Q: The target is a rhodanese-related sulfurtransferase from Salegentibacter: MININRLLAGLLLVGSLYSCKEVQAESPGLPNSVEHVSVEEMKLHLQMEDVQLIDIRSREDYTDAHIVNAENIVFDEEFRTNLKTLDKFRPVLLYCTDGSKSKKALKILKRMGFQNVQELNEGFEEWVAKDGQVKKY

The starting design is an 82-residue minibinder: EEEDEEEEVEWEEFERRVAEFRAEQEEARGRLTALERRQNRRLAEAVRELRQLHREGEEESVQVHMRWLLRWMRKRLAAQQQ

Here is the predicted structure of the unmutated complex.
Amino acid sequence: MININRLLAGLLLVGSLYSCKEVQAESPGLPNSVEHVSVEEMKLHLQMEDVQLIDIRSREDYTDAHIVNAENIVFDEEFRTNLKTLDKFRPVLLYCTDGSKSKKALKILKRMGFQNVQELNEGFEEWVAKDGQVKKY
Amino acid sequence: EEEDEEEEVEWEEFERRVAEFRAEQEEARGRLTALERRQNRRLAEAVRELRQLHREGEEESVQVHMRWLLRWMRKRLAAQQQ
């Protein structure tokens, strides 16, 4: 007598119909009127949002030390191609050594349709000078 | 004041809105998810950082970030009612 197994088979069909409509409760994003952020503003933004934090320095500089949780996308001829791994609808925060290259990179991301892009004013040097968290190798 | 909602936020009004949000979250304490509780802690830390910026006289940055956090709280409350 196998009565319970036949009832369970019927329930499995109902369960498979509930795989859609998930809640995409999007965070409000970063303030889009702020493109050039201080170290203090960046710390505040990192508290509230999971940003795509991008170090655009050379691989050597990144390997030596970088901001915790940063990914390396070098500002070179492959920059636009390598940006394809990022989600255009999630916030991006860029930094370089002193802020000069990140300002150029910000314009590129905006032209590519990234919805919220910021750059760390004065770069990695200022982050370190103000005791920002880094990962060292 | 009555129509121009987009622009100025007084610090005292911001603090009142934060207190109201905390009270609503306390009322809902047993119904909060783990994610919501974590986000509430992050908000509290963000408000403390913003208060420090306010004490330092960073008026433009404070204004931008007060509006940002108010928007965050409104979206959270709206999501909890659905």

Where do they meet?

A: Mainly along a target helix carrying E40, E41, L44, H45, Q47 and M48, followed by a loop with acidic E49 and D50. The binder's second and third helices gather hydrophobic side chains around target M48. All structures and binding outcomes here are predictions, with no measurements behind them.

Q: Binder L50, on the second helix, has no steady target contact. Does L50T sacrifice binding strength?

A: No, predicted strength improves greatly, and this becomes the parent sequence, the basis for subsequent swaps. Threonine makes no steady contact either, but the pose shifts and binder S61 gains a hydrogen bond to target E40, so the benefit is probably indirect.

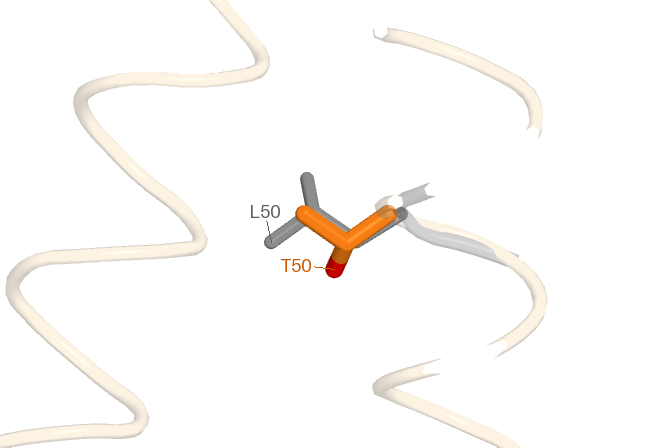
L50T with the old binder overlaid on the new pose, old side chain gray and new orange; target residues, blue in close-ups, are too distant to appear. Throughout, dashed lines are the polar contacts of just the one model drawn; the discussion ignores those that don't recur across predictions.

Q: Binder W72, on the third helix, rests against target M48. Will the target be bound less tightly after W72V?

A: Yes, far less tightly in the prediction, and no reliable binding arrangement emerges. Valine is probably too small to cover the methionine as tryptophan's broad ring does.

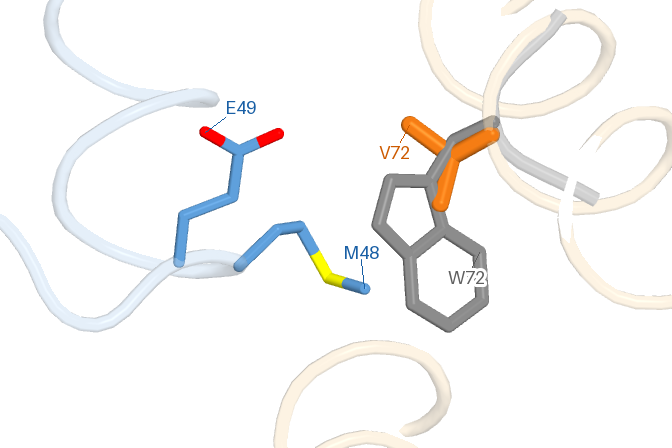
W72V overlaid on the earlier pose, with target M48 and E49.

Q: Binder E49, on the second helix, hydrogen-bonds to target Q47. Does E49D retain, exceed or fall short of the parent sequence's binding?

A: It exceeds it, as modelled, and the swap is kept. The shorter aspartate only grazes target Q47, while binder W72 gains a hydrogen bond to the target's own E49, which may account for the gain.

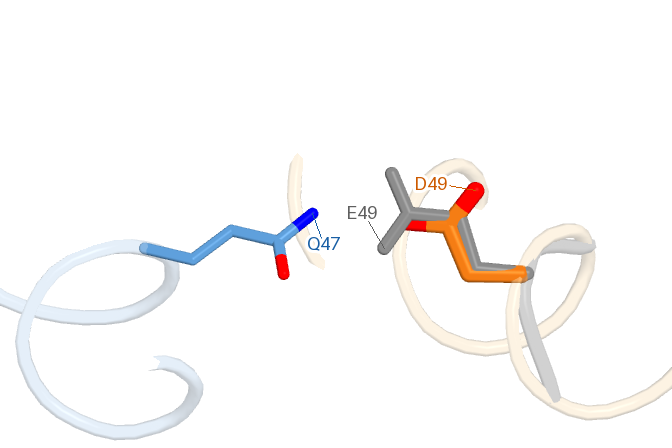
E49D with target Q47, the old binder overlaid on the new pose.

Q: Does D49A, replacing that aspartate beside target Q47, bring about stronger binding?

A: No, predicted binding weakens. Alanine has no steady contact, and binder W72 loses its hydrogen bond. Binder R42 gains a salt bridge to target E49, and binder E45 a hydrogen bond to target Q47, apparently without compensating.

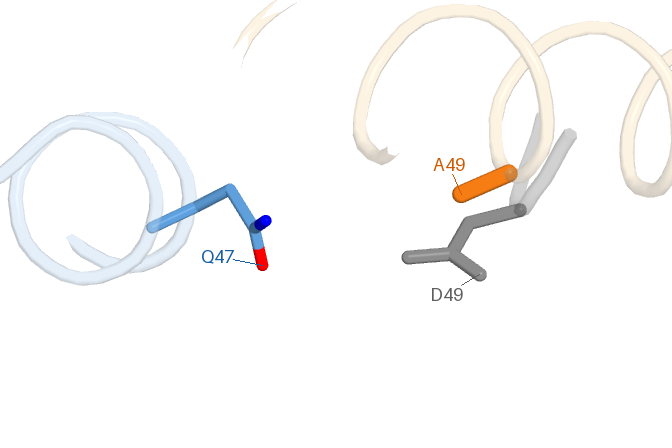
D49A beside target Q47.

Q: On the second helix, binder E45 and D49 brush target Q47, while A46 brushes target L44, Q47 and M48. What would you expect from E45A, A46L and D49G together?

A: Expect much weaker binding. Leucine settles against those three target residues, but positions 45 and 49 lose touch and the pose shifts. Glycine may loosen the helix, though this round cannot single out one swap.

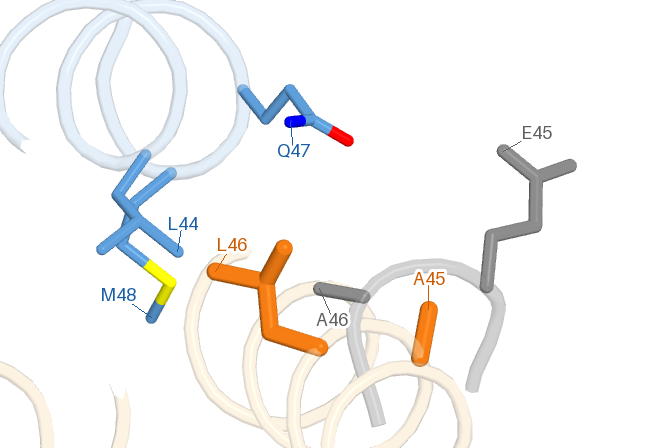
A46L and E45A with target L44, Q47 and M48.

Q: Binder H65, on the third helix, leans on target L44. Is H65V, combined with A46Q and D49I at those lightly touching positions, bad news for binding?

A: Yes, predicted binding is weaker. Binder Q46 and V65 both meet target L44, but I49 finds no steady partner, the pose shifts and W72 loses its hydrogen bond. Any of the swaps could contribute.

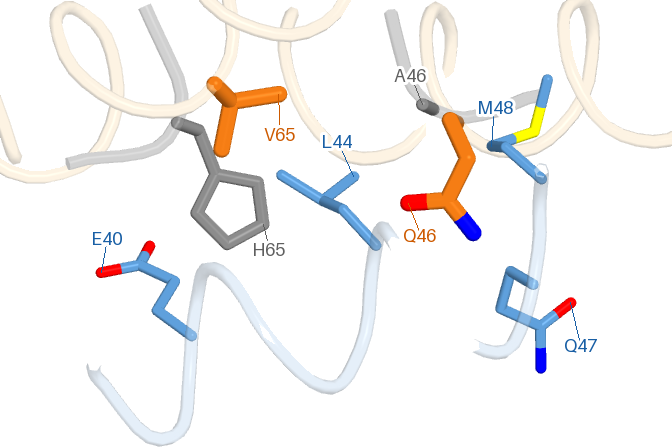
A46Q and H65V with target E40, L44, Q47 and M48.

Q: Binder S61, on the third helix, hydrogen-bonds to target E40. Does S61K sacrifice binding strength?

A: No, computed strength is roughly preserved. Binder K61 and V64 lie against target E40, and binder R38 and R42 gain salt bridges to target D50, but W72's hydrogen bond goes. These changes may cancel out, and the parent sequence keeps serine.

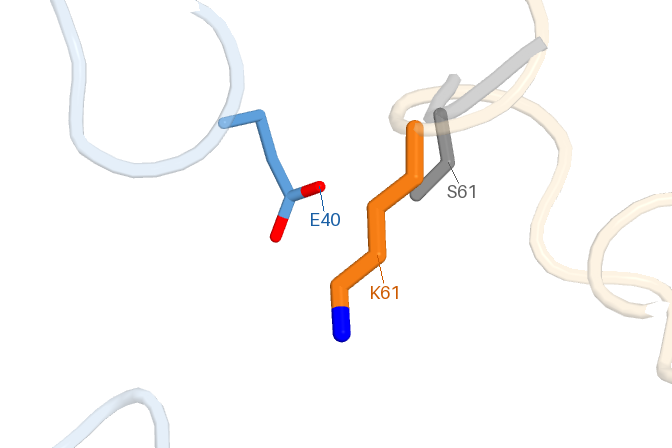
S61K beside target E40.

Q: Binder V64 skims target E40, E41 and L44, binder L69 presses on target M48, and A46 still touches lightly. Will the target be bound less tightly after A46S, V64E and L69A?

A: Yes, far less tightly by prediction, with no dependable pose. Glutamate may be repelled by the target's glutamates, and alanine may leave a gap beside M48, but the effects are not separated.

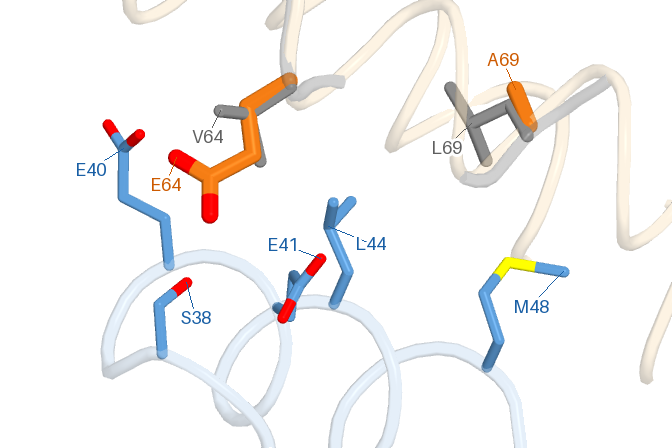
V64E and L69A overlaid on the earlier pose, with target S38, E40, E41, L44 and M48.

Q: Binder R42, on the second helix, lies against target M48, near the glancing contacts of A46 and D49. Does a variant with R42M, A46G and D49N retain, exceed or fall short of the parent sequence's binding?

A: It falls far short in the prediction and cannot be placed reliably. Losing a positive charge near the acidic loop could hurt, as could putting glycine in a helix.

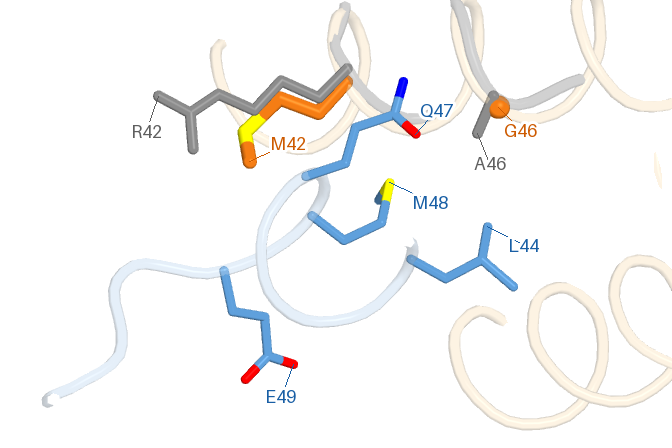
R42M and A46G overlaid on the earlier pose, with target L44, Q47, M48 and E49.

Q: Binder E6 sits in a loop without steady target contact, while A46 and D49 only graze the target helix. Do E6D, A46I and D49Q bring about stronger binding?

A: Yes, stronger binding is predicted, and all three enter the parent sequence. Isoleucine nestles against target L44, Q47 and M48, and glutamine hydrogen-bonds to Q47. Binder R42 gains a hydrogen bond to target M48's backbone and a salt bridge to D50, while binder V64 meets target E40. Better filling at position 46 plausibly helps, but the credit belongs to the combination.

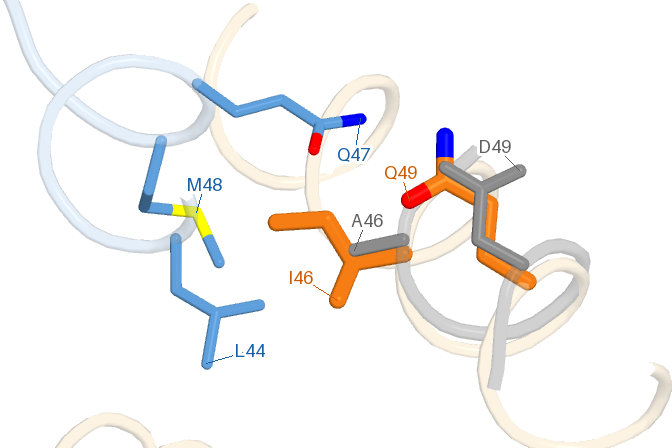
A46I and D49Q with target L44, Q47 and M48.

Q: Binder R71, on the third helix, brushes target loop residues N32 and V34. What would you expect from R71Y?

A: Expect weaker binding. Tyrosine grazes target L30 instead, and the pose shifts. Such light contacts do not clearly explain the loss.

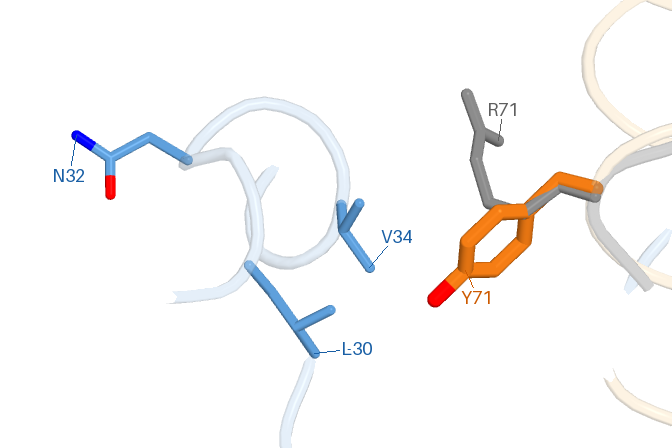
R71Y with target L30, N32 and V34.

Q: Binder W68 spans target E41, L44, H45 and M48. Binder Q39 skims target M48 and E49, and binder K75 skims target P31. Are Q39H, W68R and K75Q bad news together?

A: Yes, very bad news for predicted binding, with no trustworthy pose. Losing the central aromatic ring is the likeliest cause, although this round does not isolate it.

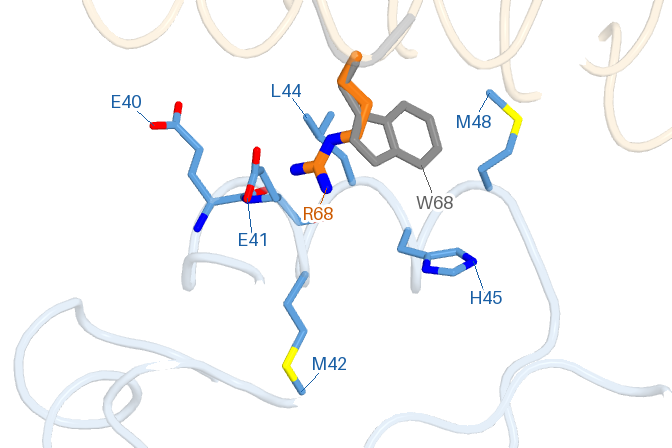
W68R overlaid on the earlier pose, with target E40, E41, M42, L44, H45 and M48.

Q: Binder Q49 hydrogen-bonds to target Q47. Does Q49M sacrifice binding strength?

A: Yes, modelled strength drops. Methionine only brushes Q47, and binder R42 loses its salt bridge to target D50. As alanine also fares poorly here, the position may prefer a polar side chain.

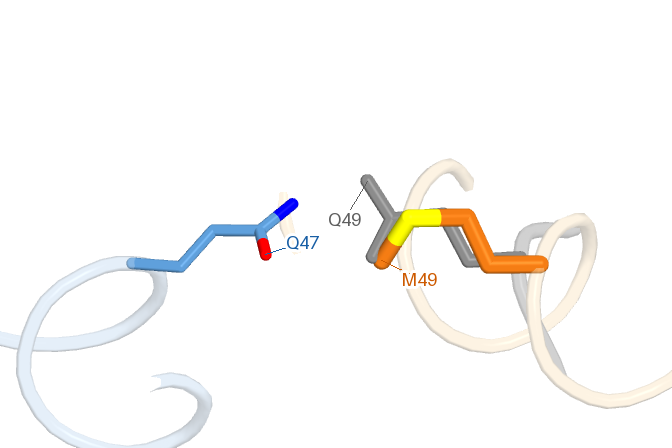
Q49M beside target Q47.

Q: Binder H65 now rests against target E40 and L44. Will the target be bound less tightly after H65Q?

A: Yes, far less tightly, as computed. Glutamine keeps only the L44 contact, and binder I46 loses its own packing there. Histidine's flat ring probably supports this patch better than a flexible amide.

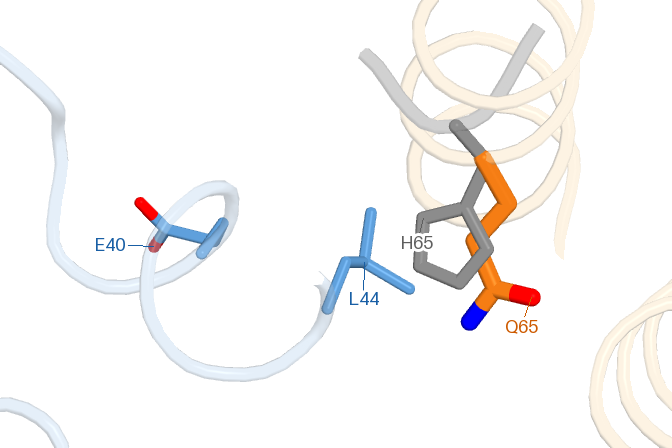
H65Q with target E40 and L44.

Q: Returning to binder Q49 and its hydrogen bond with target Q47, does Q49T retain, exceed or fall short of the parent sequence's binding?

A: It roughly retains it in the prediction, and glutamine stays. Threonine has no steady contact, and the pose shifts. Binder R42 trades its bonds to target D50 and the M48 backbone for a salt bridge to E49. Binder W72 loses its hydrogen bond, but W68 gains one to target H45, and binder Q39 meets target M48. The bond to Q47 therefore seems replaceable.

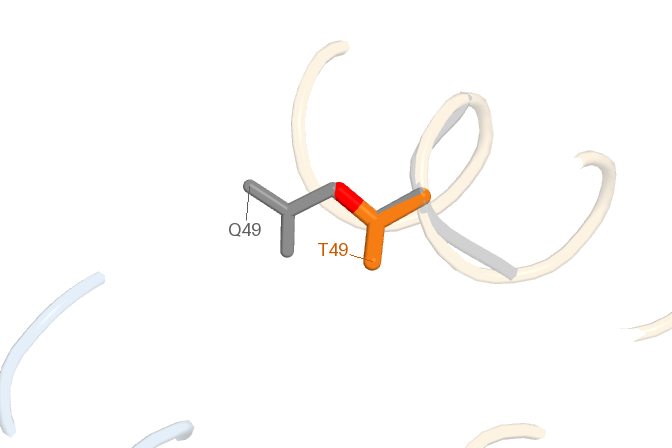
Q49T with the old binder overlaid on the new pose and no target residue near enough to draw.

Q: Binder E5, in a loop, hydrogen-bonds to target S33. What would you expect from E5G with Q49S and R71E, which also alter the bond to target Q47 and the light touch on N32 and V34?

A: Expect much weaker binding. None of the new residues holds a steady target contact. Lost hydrogen bonds and the charge reversal at 71 may all contribute.

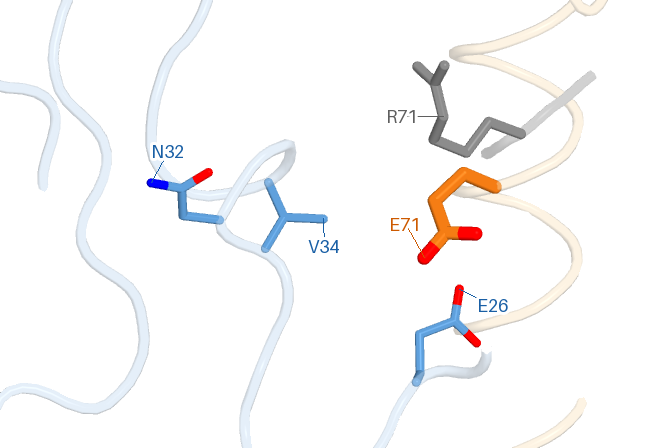
R71E with target E26, N32 and V34.

Q: Binder R38, on the second helix, forms a salt bridge with target D50. Does R38Q bring about stronger binding?

A: No, predicted binding weakens. Neutral glutamine makes no steady contact, suggesting that the charge pairing is useful.

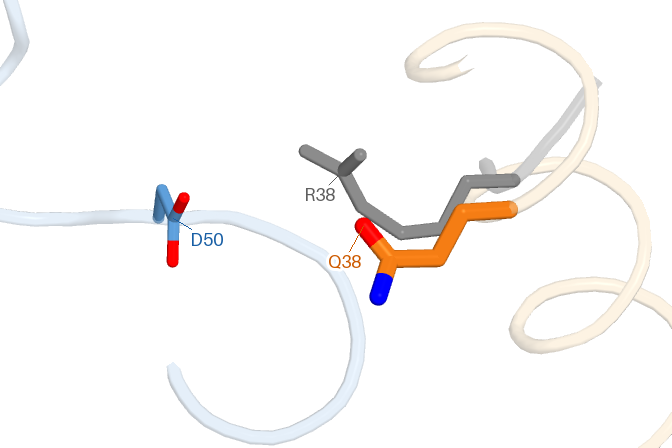
R38Q beside target D50.

Q: Binder L43, on the same helix, sits against target M48. Is L43R bad news?

A: No, neither good nor bad for predicted binding, so leucine stays. Arginine still meets M48, probably through its hydrocarbon stem. The pose shifts, with the same exchange of contacts elsewhere as for Q49T.

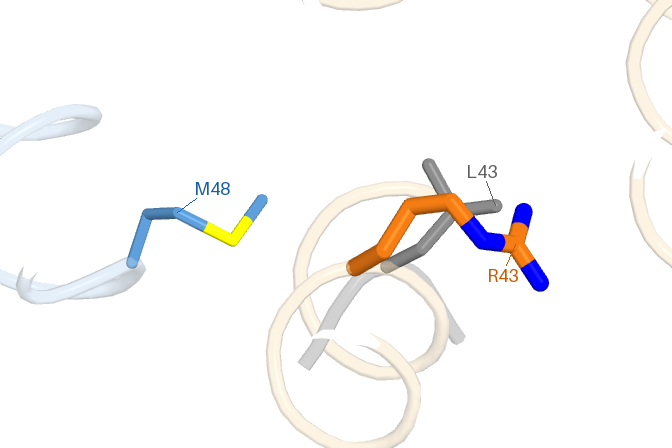
L43R beside target M48.

Q: Binder W68, on the third helix, covers target E41, L44, H45 and M48. Does W68I alone sacrifice binding strength?

A: Yes, a great deal of predicted strength, and no convincing pose remains. Isoleucine is hydrophobic too, so the ring's size and shape probably matter.

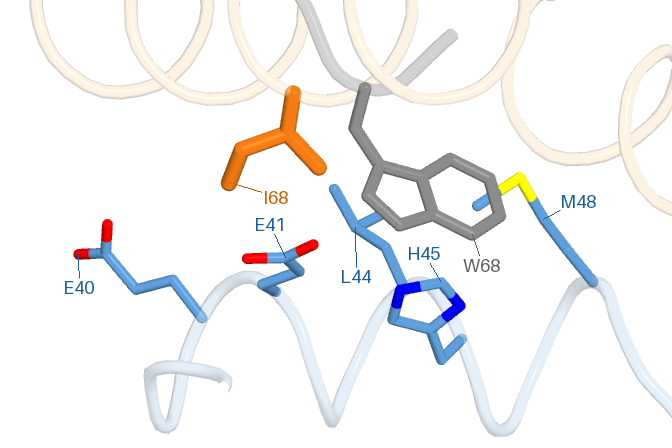
W68I overlaid on the earlier pose, with target E40, E41, L44, H45 and M48.

Q: Which design comes out best?

A: The one carrying E6D, A46I, E49Q and L50T relative to the start, with a confidently modelled interface and far better predicted binding: EEEDEDEEVEWEEFERRVAEFRAEQEEARGRLTALERRQNRRLAEIVRQTRQLHREGEEESVQVHMRWLLRWMRKRLAAQQQ

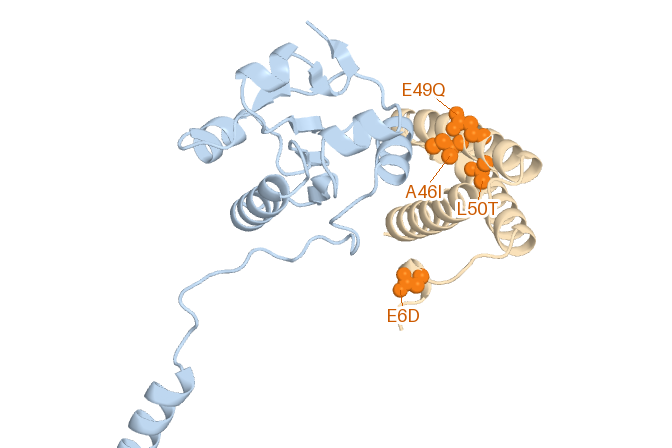
The final complex, target pale blue and binder pale orange, with side chains that differ from the start as orange spheres.

Q: What does this target want from a binder?

A: The predictions favor close packing around target L44 and M48. That means rings at binder W68, W72 and H65, each costly to replace alone, supported by I46 and by a long side chain at 43, either leucine or arginine.

Around this core, they favor arginines at binder 38 and 42 facing the acidic loop, arginine over tyrosine at 71, and a polar residue such as glutamine or threonine at 49. Serine or lysine at 61 suits target E40, and threonine beats leucine at 50 without steady target contact.

They argue against shrinking the tryptophans, neutralizing binder R38 or making position 49 nonpolar. Glycine in the second helix and an acid at 64 also look risky, though that evidence comes only from combined swaps.